Client: A lone tyrosine stands out in a mostly helical patch of my target, a toxin from Hyphomonadaceae. I have an antibody Fv to set against it.

Target: MTSLRLTDDARRDLADIRAYTLGMHGRTQADRYMRVLREGLKTLRQHPAIGYPVEDIHPGYRCYQISFHRVFYKIFDDAIAVVAILHQSQLPESQFEERGFTDPNSPPEKDQT

Starting Fv: VH: QVQLVQSGAEVKKPGSSVKVSCKASGGTFSSYFISWVRQAPGQGLEWMGWIFPNYRKSNYAQKFQGRVIITADESSNTAYMELNSLKSEDTAVYYCAKTGLSGPGGGSDSDNRYLDIWGQGTMVTVSS VL: DIVLTQTPLSLPVSLGDQASISCRSSQSLLDDDGDTNLHWYLQKPGQSPKLLIYKVSNRASGVPDRFSGSGSGTDFTLKISRVEAEDLGVYFCSQTEEGFPLTFGAGTKLELK

Consultant: Every structure and binding change here is calculated by a model judging predicted interfaces, and none is measured. H: and L: mark the antibody's heavy and light chains, each numbered sequentially. Unprefixed residues, like that Tyr20, are the target's.

Client: What does the first round, H:Asn59→Glu in CDR-H2, do?

Consultant: The starting design has no reliable pose, so the asparagine's contacts are unknown. The change is computed to be favorable and is kept. A pose emerges with the glutamate grazing Met24, though so light a touch hardly explains the gain.

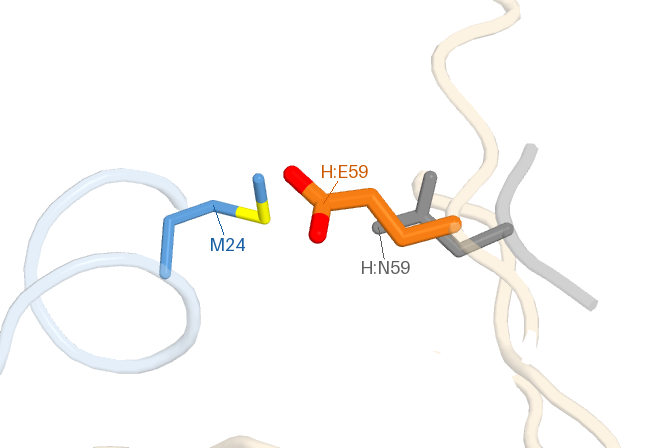
H:Asn59→Glu beside Met24, with the old side chain gray, the new one orange and the target blue. In every panel, a dashed line is a polar contact in that particular model; the text counts only contacts that most of the models share.

Client: Next, H:Phe52→Tyr with H:Asp109→Ala?

Consultant: H:Phe52, in CDR-H2, rests against Asp16, Ala19 and Tyr20, while H:Asp109, in CDR-H3, forms a salt bridge with Arg18. The pair underperforms the best design so far in silico, and its pose is uncertain. The added hydroxyl or the lost charge could be responsible.

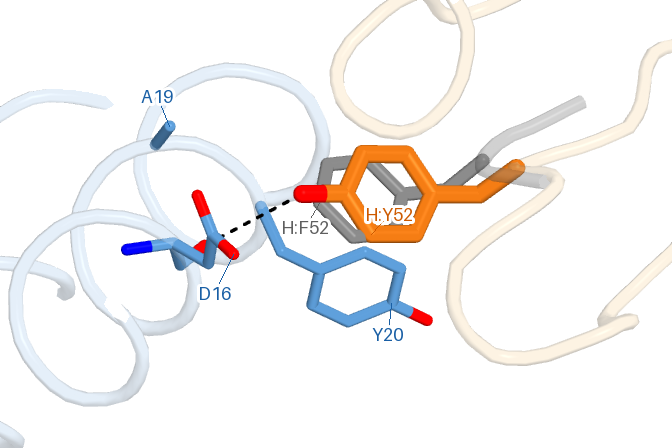
H:Phe52→Tyr with Asp16, Ala19 and Tyr20.

Client: How about L:Phe100→Glu?

Consultant: This CDR-L3 ring just brushes Gly23 and Met24. Replacing it is computed to be strongly unfavorable, leaving no dependable pose. A carboxylate probably suits that nonpolar spot poorly, since shielding a charge from water is costly.

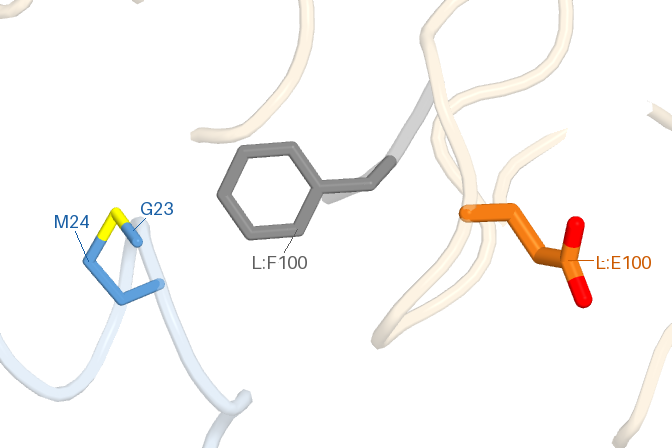
L:Phe100→Glu with Gly23 and Met24.

Client: And H:Phe33→His together with H:Tyr55→His?

Consultant: H:Phe33, in CDR-H1, lies against Tyr20, Gly23 and Met24, and H:Tyr55, in CDR-H2, also leans on Tyr20. In silico, the variant underperforms badly and cannot be placed with confidence. Smaller, more polar rings may cover Tyr20 less well, but the two effects can't be separated.

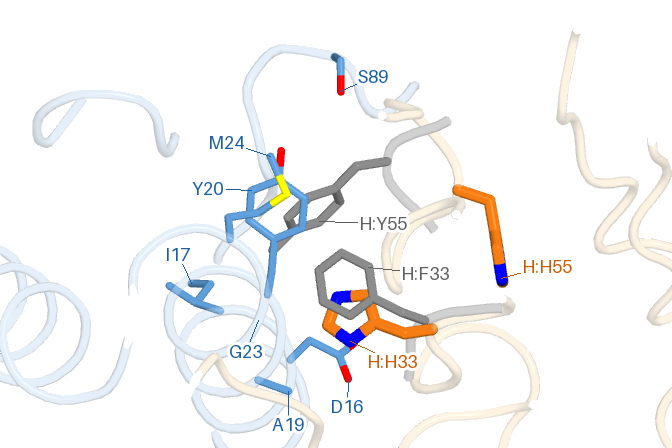
H:Phe33→His and H:Tyr55→His, overlaid on the earlier pose, near Asp16, Tyr20, Gly23 and Met24.

Client: What about H:Ser31→Thr plus H:Phe33→Leu?

Consultant: The CDR-H1 serine hydrogen-bonds to Asp16, and the phenylalanine covers Tyr20, Gly23 and Met24. This round is computed to be very unfavorable, with no trustworthy pose. Leucine may lack the flat face needed there, or threonine's extra methyl may disturb the hydrogen bond.

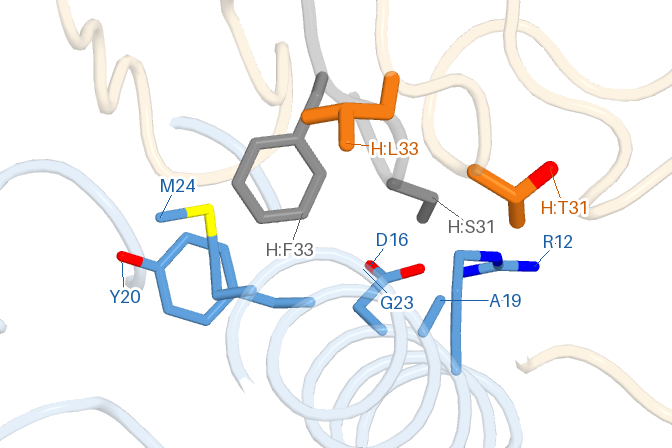
H:Ser31→Thr and H:Phe33→Leu near Asp16, Tyr20, Gly23 and Met24.

Client: Suppose H:Phe52→Tyr is made alone?

Consultant: The original ring contacts Asp16, Ala19 and Tyr20. Tyrosine underperforms in silico, again without a settled pose. So the hydroxyl is a liability by itself, perhaps for lack of room or a bonding partner. The earlier loss therefore can't be pinned on H:Asp109→Ala.

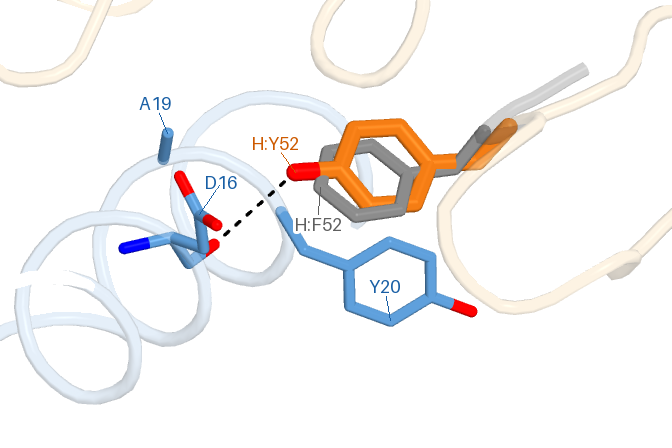
H:Phe52→Tyr against Asp16, Ala19 and Tyr20.

Client: Then H:Phe33→Ile with L:Phe100→Leu?

Consultant: Both rings reach Gly23 and Met24, the light-chain one only faintly, and H:Phe33 also meets Tyr20. The combination is computed to be heavily unfavorable, and no clear pose remains. Both replacements are hydrophobic, which suggests that shape matters too, at one position at least.

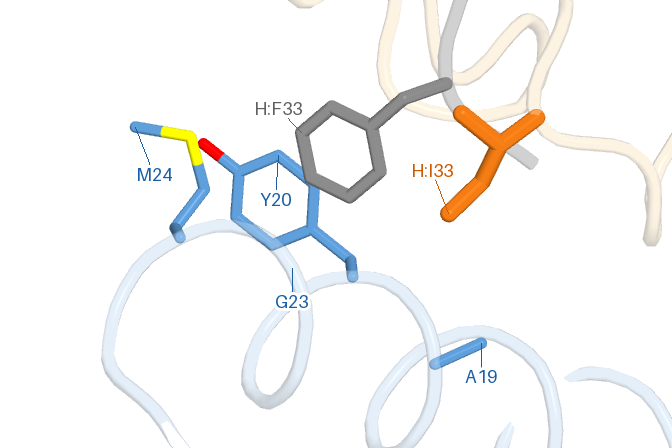
H:Phe33→Ile with Ala19, Tyr20, Gly23 and Met24.

Client: What happens with H:Phe33→Tyr?

Consultant: Here a hydroxyl is added to the ring lying on Tyr20, Gly23 and Met24. The result underperforms in silico, though less severely than the pairs that changed this position. Its pose is unresolved. My inference is a snug, nonpolar fit that suits plain phenylalanine.

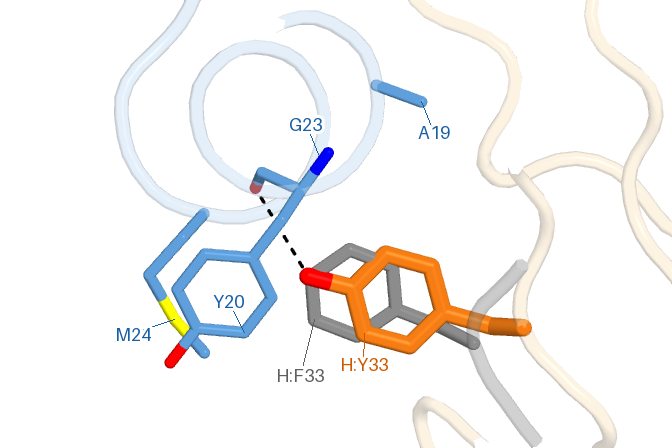
H:Phe33→Tyr with Ala19, Tyr20, Gly23 and Met24.

Client: And H:Phe52→Trp alongside H:Leu101→Phe?

Consultant: H:Phe52 sits on Asp16, Ala19 and Tyr20, whereas the CDR-H3 leucine has no lasting target contact. Enlarging both is computed to be sharply unfavorable, and the pose becomes unreliable. Crowding is plausible, though this round doesn't say where.

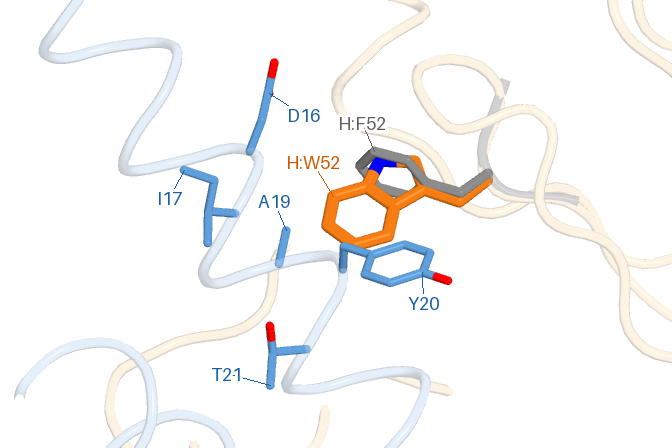
H:Phe52→Trp, overlaid on the earlier pose, near Asp16, Ala19 and Tyr20.

Client: How does H:Leu101→Ile fare with L:Asp33→Ala?

Consultant: The leucine makes no consistent contact, while the CDR-L1 aspartate presses on Arg27 and hydrogen-bonds to Thr28. This pair outperforms the best design so far by a wide margin in silico, and both changes carry forward. The isoleucine has no steady contact either. The alanine still touches Arg27 and adds a backbone hydrogen bond to it, while L:Asp32 takes up bonding to Thr28. A smaller side chain may let the loop settle closer, but neither change can claim the credit alone.

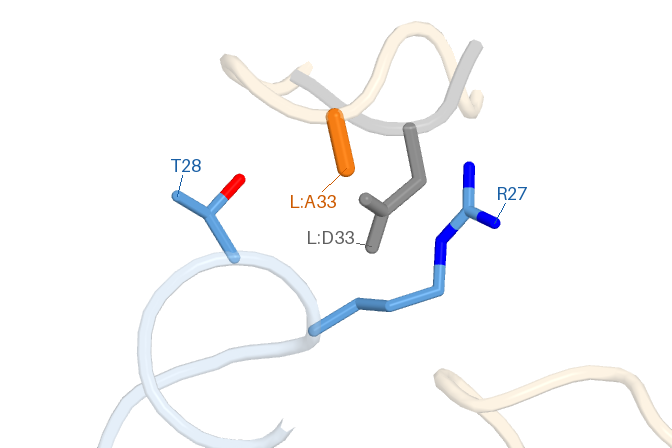
L:Asp33→Ala with Arg27 and Thr28.

Client: On that design, what about just H:Phe52→Trp?

Consultant: The phenylalanine still lies on Asp16, Ala19 and Tyr20. Tryptophan underperforms by a long way in silico and yields no convincing pose. Taken with the tyrosine result, this suggests little room for anything larger than phenylalanine.

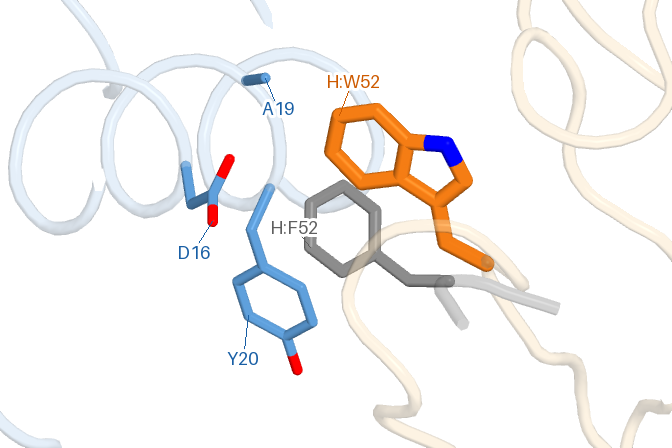
H:Phe52→Trp against Asp16, Ala19 and Tyr20.

Client: And H:Ile101→Phe?

Consultant: The isoleucine has no regular target partner at this stage. The change is computed to be roughly neutral, so isoleucine stays. Phenylalanine finds no stable contact either, and the position seems to tolerate different hydrophobic shapes. That points to tryptophan as the likelier problem in the earlier pair.

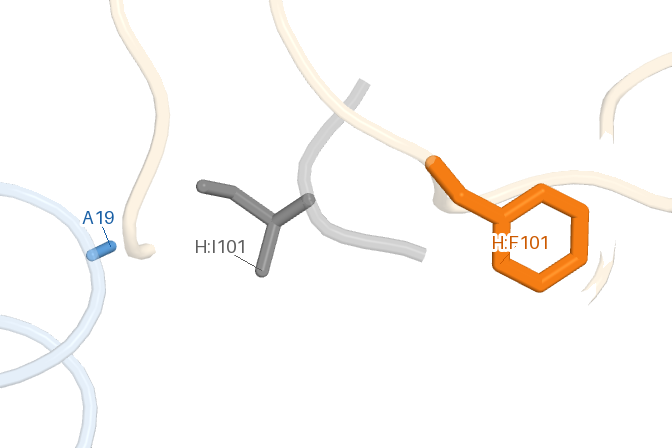
H:Ile101→Phe near Ala19.

Client: What does H:Asn112→Gly do?

Consultant: This CDR-H3 asparagine only skims Leu22. The glycine version outperforms the best design so far in silico and replaces it. Glycine also just skims Leu22, but contacts appear elsewhere: H:Asp111 forms a salt bridge with Arg18, H:Ser31 meets Ala15, and L:Ala33 rests on Thr28. Glycine's backbone freedom may let the loop seat better.

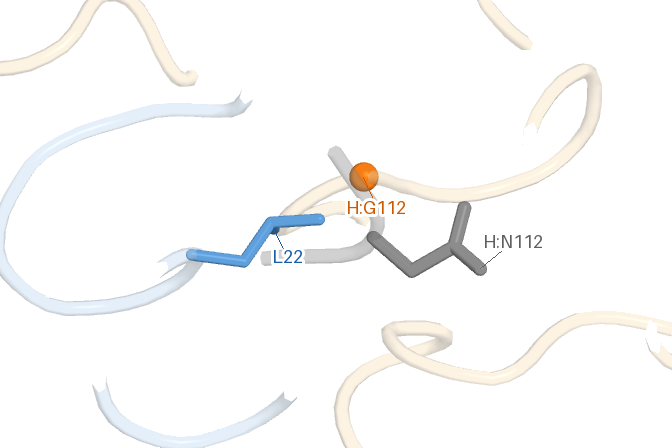
H:Asn112→Gly beside Leu22.

Client: And H:Tyr55→Val?

Consultant: The tyrosine lies against Asp16 and Tyr20 and hydrogen-bonds to the backbone of Ile17. Valine is computed to be markedly unfavorable, with no secure pose. It is probably too short to cover that surface, and its side chain cannot hydrogen-bond.

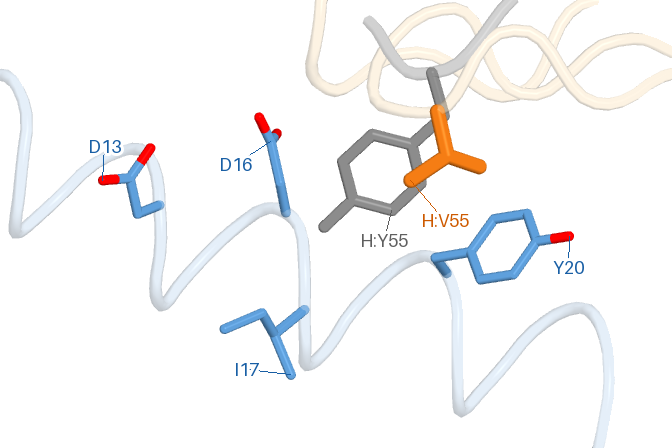
H:Tyr55→Val, overlaid on the earlier pose, with Asp13, Asp16, Ile17 and Tyr20.

Client: Which design comes out best overall?

Consultant: The one carrying H:Asn59→Glu, H:Leu101→Ile, H:Asn112→Gly and L:Asp33→Ala. It far outperforms the start in silico, and its predicted interface is confident.

Final Fv: VH: QVQLVQSGAEVKKPGSSVKVSCKASGGTFSSYFISWVRQAPGQGLEWMGWIFPNYRKSEYAQKFQGRVIITADESSNTAYMELNSLKSEDTAVYYCAKTGISGPGGGSDSDGRYLDIWGQGTMVTVSS VL: DIVLTQTPLSLPVSLGDQASISCRSSQSLLDDAGDTNLHWYLQKPGQSPKLLIYKVSNRASGVPDRFSGSGSGTDFTLKISRVEAEDLGVYFCSQTEEGFPLTFGAGTKLELK

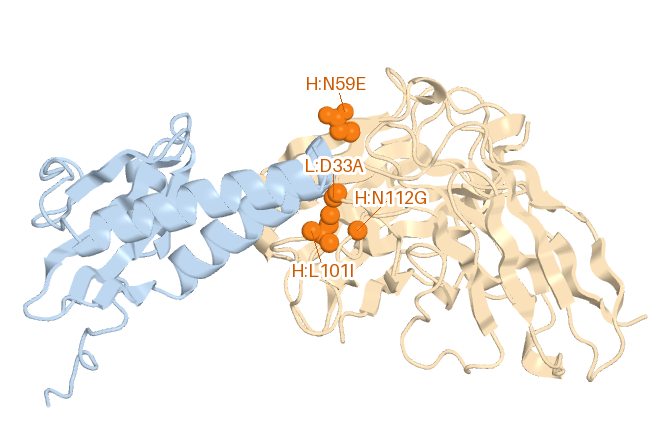
The final complex, with the target pale blue, the binder pale orange and side chains that differ from the start as orange spheres.

Client: So what does this target want from a binder?

Consultant: The predictions favor aromatic rings around Tyr20 and the neighboring Ala19, Gly23 and Met24: phenylalanine at H:33 and H:52, and tyrosine at H:55, which also bonds to the Ile17 backbone. L:Phe100 adds nonpolar cover on Met24, with H:Glu59 alongside. H:Ile101 reaches Ala19 and Leu22 in the final model, though that position looks more forgiving.

Polar partners surround this core in the model, although none is tested alone. H:Ser31 and H:Asn54 hydrogen-bond to Asp16, H:Arg113 to the Gly23 backbone, and L:Asp32 to Thr28. H:Asp111 pairs with Arg18, and L:Asp35 with Arg27. Small residues are favored at H:112 and, less certainly, at L:33, whose backbone bonds to Arg27 and Thr28.

The predictions argue against a hydroxyl on either heavy-chain phenylalanine, extra bulk at H:52, a short side chain at H:55 and a negative charge at L:100.